Fitting a small helical binder to PhoP

The surface this binder covered on PhoP, the alkaline phosphatase synthesis transcriptional regulatory protein from Planctomycetaceae, spanned two helices and the loops beside them. It offered aromatic and aliphatic side chains mixed with small polar groups and several arginines and lysines. The binder, an 88-residue miniprotein, lay against it mainly through its first helix.

Target sequence: MNEIHRNRILLVDDDEQVLEPLQIALTNRGYEVLVARDGEQALISSERDDPDLIVLDVVMPKRSGFLVLDRIRKSKFRSPKIIIVTASCEQRYREFAESRGIDDFITKPYDFDLLLTRIDELMSKEHAAH

Starting binder: SEKDLYNIMIAQLWYIDYIKNENPNITQEELEKIQEEYIKEVEGEPEARTEKGKEMLKAFKEALKKMKTLPADELMKEIQKFMKRFGQ

Modelled complex:
């Protein structure tokens, strides 16, 4: 029997100043929070831990967020919610990410509370839409 | 599949465009390291050994080489040229 009510969030970012407060806030909201500090760790955790939502920074060591997004979306057995976070507002990057079926695209700098609200909304849709 | 190989290559090309546009101080040495990793990753895919895969890999390497030295505002045209030739 699968764990029906677990809400796993994978945070992918190499900046501890971003990761630490976000991890604390999400844990306090009752989420199980996993972290990856590079794209290689993100791919491993995405397959191993089966997160329900991934917050994915484009710029990371080893593998780009664009490649991580593409690899995750190729999986036949996985359909996590994905929020792309990037420093760039250029339309071509949004269009690429949207072509891979992302759920949100947020440019840095962002309102911390806005990101938390968007996460709650996406995780609630996962819960309620069934 | 050959579509999966194409998609990996496109993701990597768009990342090179992103990095050169967002980090004007990136060095040629840094770009070469990134490109070497990308080529290695693509060469590890079984589809890279098919007839079409070999053709795409050659074109991918040529695109990376050009994009290394092209001005940041000319990279999109190179990517679009690759997409036009191999896009589905």
């Amino acid at each position: 029997m699968n764990e029906i009510h677990r809400n796993r969030i994978l945070l992918v970012d190499d900046d501890e100043q971003v990761l630490e407060p976000l991890q604390i806030a999400l844990t306090n909201r009752g989420y199980e929070v996993l972290v990856a500090r590079d794209g290689e760790q993100a791919l491993i955790s995405s397959e191993r831990d089966d997160p329900d939502l991934i917050v994915l920074d484009v710029v990371m060591p080893k593998r780009s967020g664009f490649l991580v997004l593409d690899r995750i979306r190729k999986s036949k057995f996985r359909s996590p919610k994905i929020i792309i976070v990037t420093a760039s507002c250029e339309q071509r990057y949004r269009e690429f990410a949207e072509s891979r079926g992302i759920d949100d695209f947020i440019t840095k700098p962002y309102d911390f509370d806005l990101l938390l609200t968007r996460i709650d909304e996406l995780m609630s849709k996962e819960h309620a839409a069934h | 599949s050959e579509k999966d190989l194409y998609n990996i290559m496109i993701a990597q090309l768009w990342y090179i465009d992103y990095i050169k546009n967002e980090n004007p101080n990136i060095t040629q040495e840094e770009l070469e390291k990134i490109q070497e990793e990308y080529i290695k990753e693509v060469e590890g895919e079984p589809e890279a050994r098919t007839e079409k895969g070999k053709e795409m890999l050659k074109a991918f390497k040529e695109a990376l080489k050009k994009m290394k030295t092209l001005p940041a505002d000319e990279l999109m045209k190179e990517i679009q040229k690759f997409m036009k030739r191999f896009g589905q």

All structures and binding outcomes here were computed, and none was measured. A script chose the edits, and each variant was built from and compared with the best design so far, the incumbent.

The first variant changed binder tyrosine 18, in helix 1, to isoleucine, and the model expected binding to fall. The tyrosine had rested against the target's Val58, Val59, Phe66, Ser88 and Tyr93 and hydrogen-bonded to Thr86 and the backbone of Ala87. The variant could not be placed reliably, but isoleucine lacks both the ring and the hydroxyl, so it probably could not serve this partly greasy, partly polar pocket.

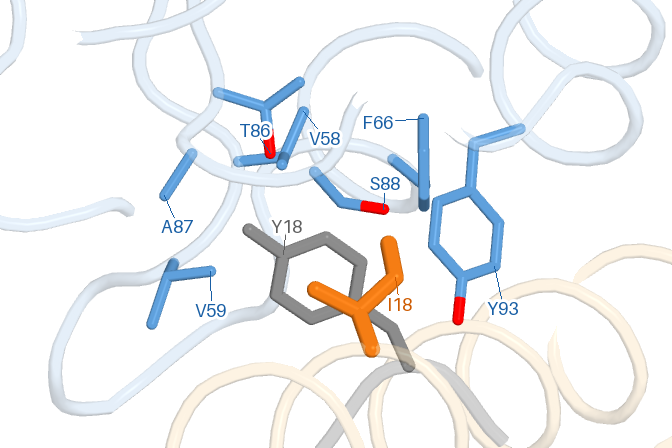
Tyrosine 18 to isoleucine near target Val58, Phe66, Thr86 and Tyr93, with the old side chain gray, the new one orange and target residues blue. Throughout, dashed lines are the polar contacts of just the one model drawn; only those that persist from model to model count as bonds in the text.

Three edits in helix 1 came next: aspartate 4 to lysine, isoleucine 10 to valine and alanine 11 to leucine. Predicted binding dropped sharply. The original residues had touched the target's Lys74, Phe96 and Phe66, respectively, and the variant had no dependable placement. Lysine may have repelled Lys74, valine may have fallen short, or leucine may have crowded the interface.

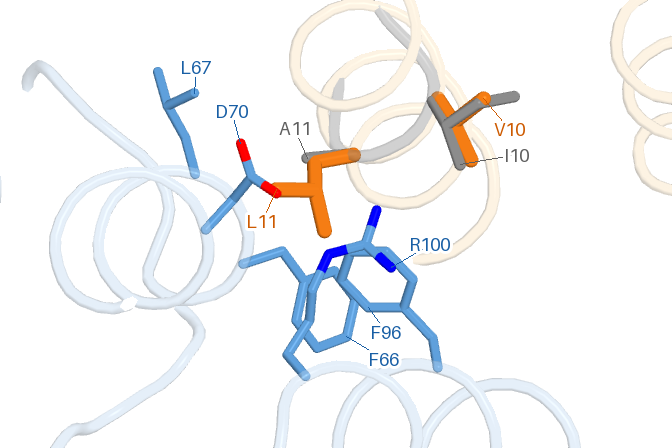
Alanine 11 to leucine and isoleucine 10 to valine, laid onto the earlier pose near target Phe66, Leu67 and Phe96.

Aspartate 17 to leucine and glutamate 22 to glycine, both in helix 1, were tried together, and the predicted hold on the target became much looser. Binder Asp17 had formed a salt bridge with target Arg92 and a hydrogen bond with Tyr93, while binder Glu22 had hydrogen-bonded to target Ser88. The model left the variant's position uncertain. Neither replacement side chain can make such bonds, and glycine also tends to weaken helices.

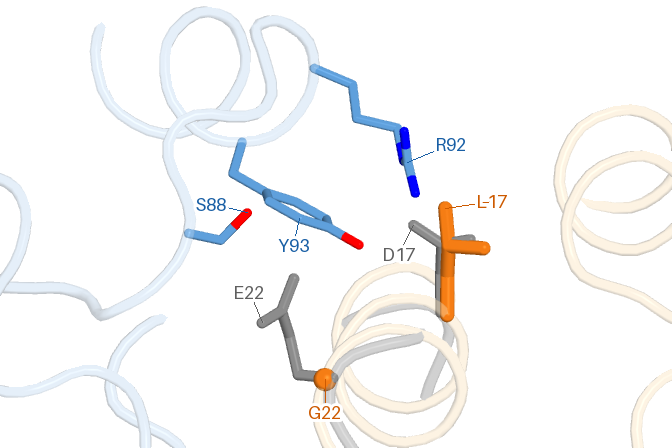
Aspartate 17 to leucine and glutamate 22 to glycine, laid onto the earlier pose near target Ser88, Arg92 and Tyr93.

With tryptophan 14 changed to methionine, predicted binding rose. In the middle of helix 1, the tryptophan had leaned on the target's Arg92 and Phe96. Methionine kept those partners and reached Phe66 and Tyr93 too, suggesting that a flexible chain fitted among the rings better than a rigid, bulky one. Binder Asn7 and Met76 also picked up contacts with target Arg100 and Arg92, respectively. This variant became the incumbent.

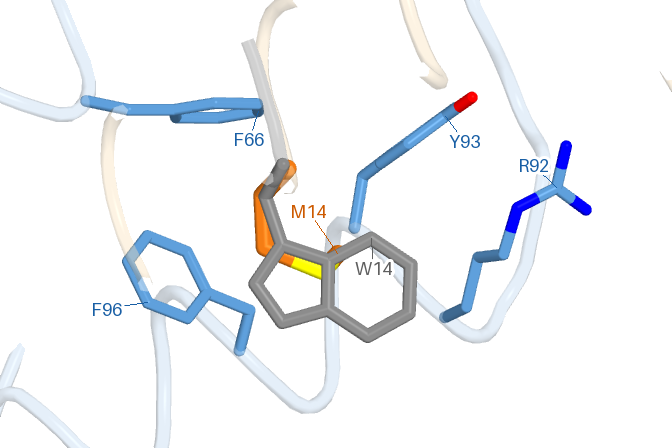
Tryptophan 14 to methionine among target Phe66, Arg92, Tyr93 and Phe96.

A variant combining isoleucine 8 to glutamate, tyrosine 15 to serine and methionine 76 to proline was predicted to bind more tightly than the incumbent. In helix 1, Ile8 had only grazed the target, whereas Glu8 formed salt bridges with its Arg71 and Lys74. Ser15 traded the tyrosine's contacts with target Val58, Val59 and Ser64 for a hydrogen bond to Ser64. In helix 4, Pro76 touched target Arg92 as methionine had. Binder Asp4 and Met14 lost touch with target Lys74 and Phe66, respectively. The charge pairing was a plausible source of the gain, though no edit was isolated. All three were carried forward.

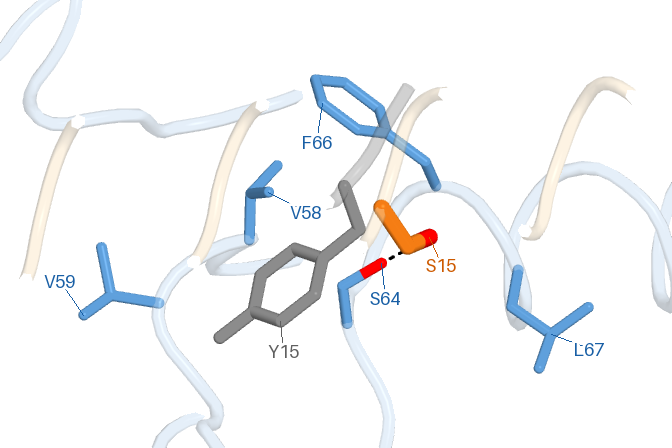
Tyrosine 15 to serine near target Val58, Val59, Ser64 and Phe66.

For serine 15 to aspartate with glutamate 22 to glutamine, the model expected binding to hold. Binder Asp15 kept the hydrogen bond to target Ser64 and added one to the backbone of Phe66. Gln22, like the glutamate in this incumbent, only brushed the target's Ala87 and Ser88. The added bond brought no evident net benefit, and neither edit was kept.

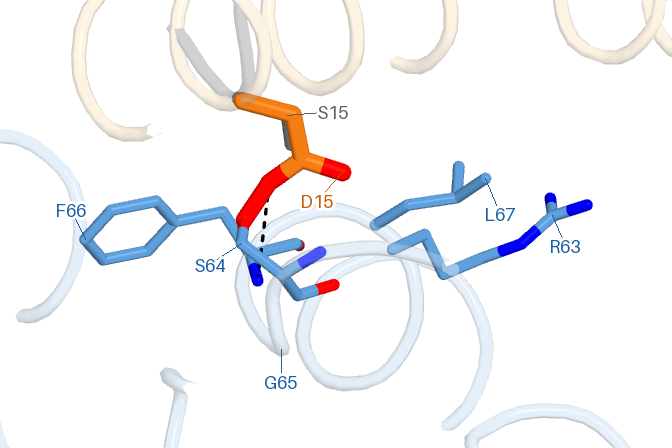
Serine 15 to aspartate beside target Ser64, Gly65 and Phe66.

Aspartate 17 to phenylalanine was paired with glutamate 37 to tryptophan, and modelled binding fell steeply. Binder Glu37, in helix 2, had scarcely reached target Lys62, while Asp17 had been bonded to target Arg92 and Tyr93. No trustworthy complex emerged. Both variants that made position 17 hydrophobic had now fared badly, which pointed to a need for its polar bonds, although each carried a second edit.

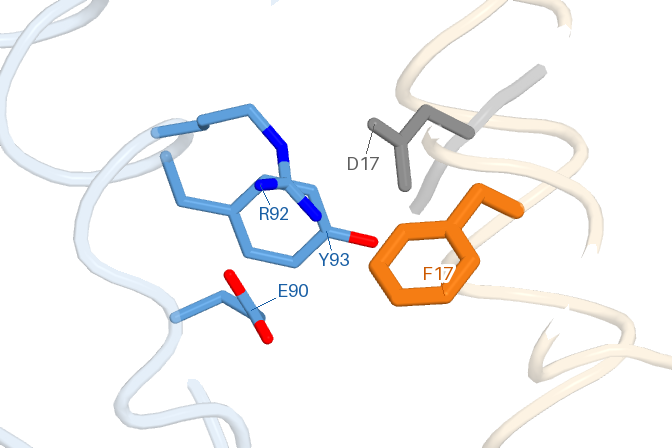
Aspartate 17 to phenylalanine near target Glu90, Arg92 and Tyr93.

Changing glutamate 45, in a binder loop, to tyrosine loosened the predicted hold. The glutamate had no lasting target contact in the incumbent, and the tyrosine gained a hydrogen bond to target Lys74. However, binder Glu8 now sat close to the like-charged Asp70 of the target. That repulsion, or the loss of an acid near a basic patch, may have outweighed the new bond.

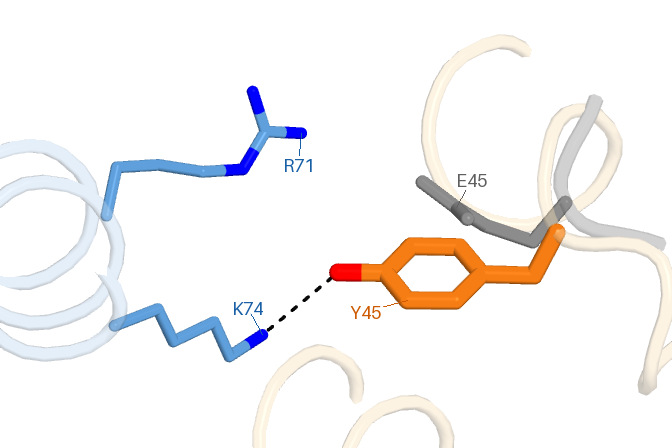
Glutamate 45 to tyrosine near target Arg71 and Lys74.

With serine 15 to aspartate as the only edit, predicted binding stayed level. The aspartate retained the hydrogen bond to target Ser64 and added bonds to the backbone of Phe66 and Leu67. Backbone amides at the start of a helix are natural partners for a carboxylate, but the cost of taking a charge out of water may have offset them. Serine stayed.

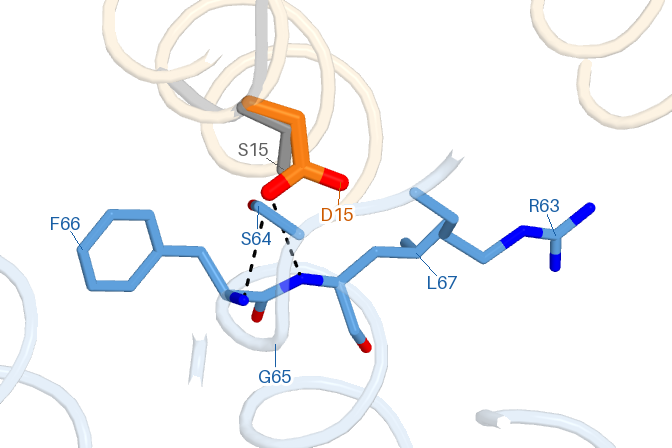
Serine 15 to aspartate near target Ser64, Phe66 and Leu67.

Taken alone, asparagine 21 to glutamate gave a variant expected to bind about as tightly as the incumbent. The asparagine, late in helix 1, had made only glancing contact with the target's Arg92 and Tyr93. Glutamate formed a salt bridge with Arg92 and lay against Tyr93, but also approached the target's Glu90. Attraction and repulsion perhaps cancelled, and the edit was dropped.

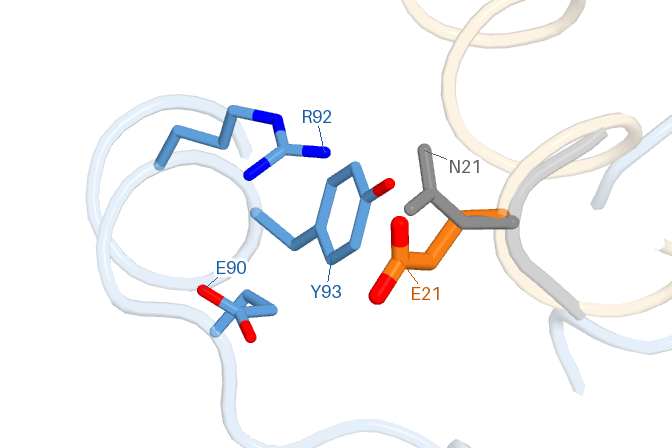
Asparagine 21 to glutamate near target Glu90, Arg92 and Tyr93.

For serine 15 to leucine, the model expected a large fall in binding. Leucine could not replace the serine's hydrogen bond to target Ser64, and the variant found no reliable placement. Size alone was an unlikely explanation, since tyrosine had occupied this position in earlier designs. A branched, wholly nonpolar side chain may simply have suited this polar spot poorly.

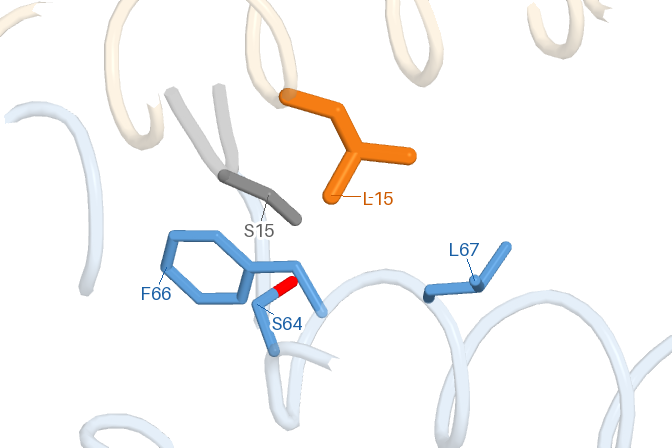
Serine 15 to leucine near target Ser64, Phe66 and Leu67.

Aspartate 4 to proline and tyrosine 38 to phenylalanine came together, and predicted binding went up. Near the start of helix 1, where proline is usually tolerated, the old and new residues both just skimmed target Lys74. In helix 2, Phe38 rested on target Leu67 as the tyrosine had. Elsewhere, binder Glu8 settled against target Lys74 and binder Glu22 regained its hydrogen bond to target Ser88, while binder Gln12 lost contact with target Leu67. The edited residues' own contacts did not explain the gain, which may have reflected a subtle reseating. Both edits entered the incumbent.

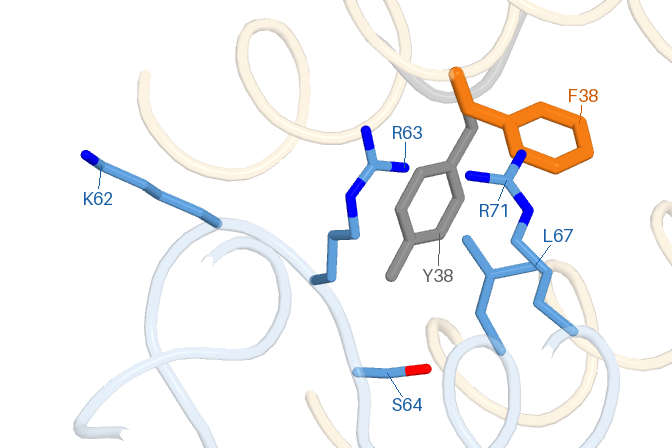
Tyrosine 38 to phenylalanine near target Arg63, Leu67 and Arg71.

Shortening glutamate 8 to aspartate lowered predicted binding. The glutamate had bridged to the target's Arg71 and Lys74. Aspartate kept the Lys74 salt bridge, lost Arg71 and lay near the target's acidic Asp70. With the charge unchanged, reach appeared to be what mattered.

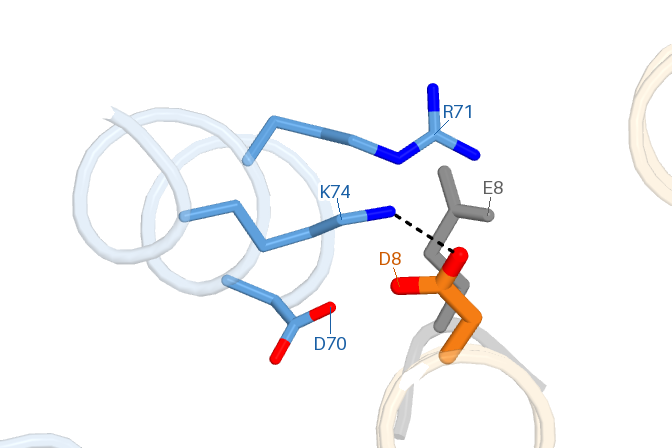
Glutamate 8 to aspartate near target Asp70, Arg71 and Lys74.

Glutamate 22 to asparagine with phenylalanine 38 to methionine gave a looser predicted hold. Binder Asn22 lost the hydrogen bond to target Ser88, and Met38 did not maintain the ring's contact with target Leu67. Other contacts around Leu67 shifted too, with binder Ala11 leaving it as Glu8 and Gln12 arrived. Either edit could have caused the decline.

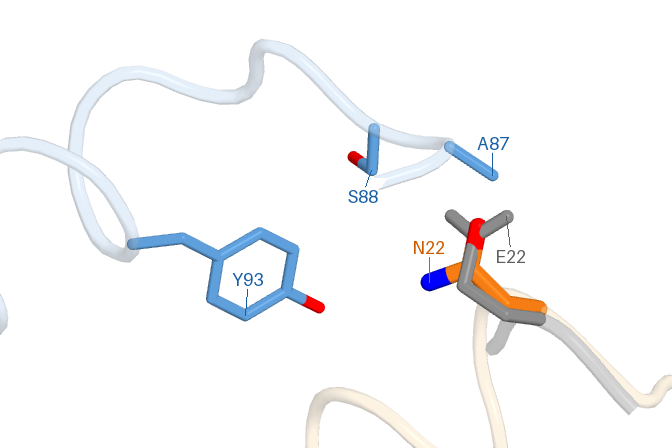
Glutamate 22 to asparagine near target Ala87, Ser88 and Tyr93.

With asparagine 7 to leucine and glutamate 41 to aspartate in place, modelled binding fell a long way. Binder Asn7, in helix 1, had lain against target Arg100 and made a backbone hydrogen bond to it, while leucine hardly reached it. In helix 2, Asp41 preserved the salt bridges to target Arg63 and Arg71. Binder Tyr18 also lost its bond to the backbone of target Ala87. The contacts made position 7 the likelier cause, though the shorter acid could have shifted the binder.

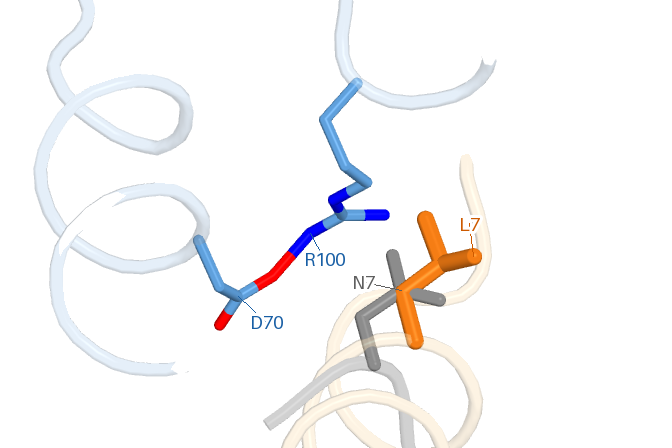
Asparagine 7 to leucine near target Asp70 and Arg100.

Serine 15 to aspartate was tried again, now alongside the incumbent's Pro4 and Phe38, and the model expected binding to rise. Asp15 gave up the hydrogen bond to target Ser64 but nestled against Ser64 and Phe66 and bonded to the backbone of Phe66 and Leu67. Binder Glu8 also gained contact with target Leu67. The same backbone bonds had brought no gain earlier, so the benefit may have depended on the surrounding design or on variation between predictions. The edit was kept.

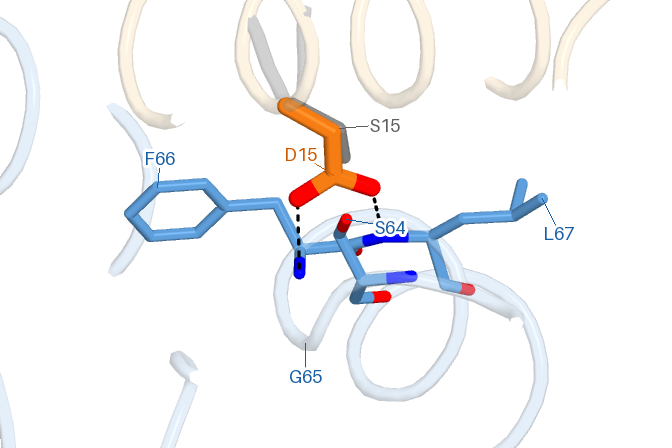
Serine 15 to aspartate against target Ser64, Gly65, Phe66 and Leu67.

Isoleucine 10 to leucine with glutamate 74 to glutamine left predicted binding about level. Binder Leu10 lay on target Phe96 as isoleucine had, and binder position 74, in helix 4, made no persistent target contact with either residue. Binder Ile34 gained a contact with target Lys62, to no clear effect. These conservative swaps seemed tolerated but were not kept.

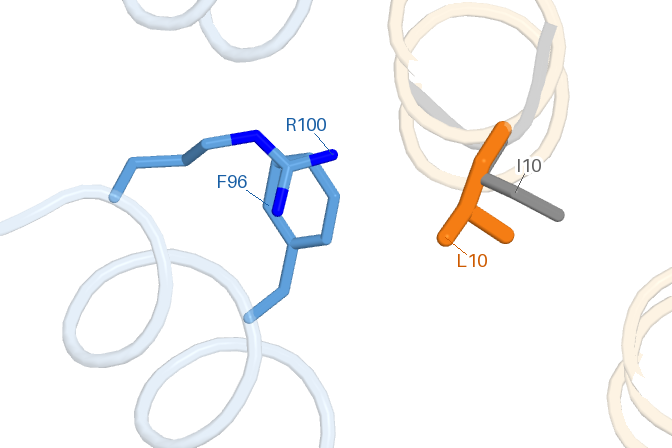
Isoleucine 10 to leucine near target Phe96 and Arg100.

The best design overall therefore carried aspartate 4 to proline, isoleucine 8 to glutamate, tryptophan 14 to methionine, tyrosine 15 to aspartate, tyrosine 38 to phenylalanine and methionine 76 to proline. It was predicted to bind far better than the starting design, with a confidently modelled interface.

Final binder: SEKPLYNEMIAQLMDIDYIKNENPNITQEELEKIQEEFIKEVEGEPEARTEKGKEMLKAFKEALKKMKTLPADELPKEIQKFMKRFGQ

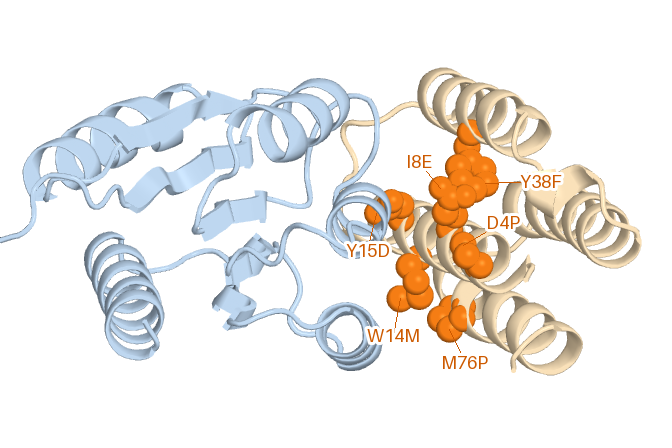
The whole final complex, with the target pale blue, the binder pale orange and side chains that differ from the start as orange spheres.

Against this target, the predictions favored a helix with a nonpolar middle and well-placed polar groups around it. Binder position 14 suited flexible methionine among the target's aromatic rings, position 18 suited tyrosine in the pocket by target Val58 and Thr86, and position 10 accepted isoleucine or leucine on target Phe96. Position 8 favored an acid long enough to reach target Arg71 and Lys74. Position 15 did best with a small polar residue, ultimately aspartate facing the backbone of target Phe66 and Leu67.

Evidence from combined edits was less direct, but supported keeping binder Asp17 against target Arg92 and Tyr93, Asn7 by Arg100, Glu22 by Ser88, Phe38 on Leu67 and Glu41 by Arg71, along with the small Ala11. The predictions argued against isoleucine at 18, tyrosine at 45, leucine at 15 and, more tentatively, hydrophobic residues at 7 and 17. They also suggested keeping binder acids clear of the target's Asp70 and Glu90, where repulsion could cancel the value of a new bond.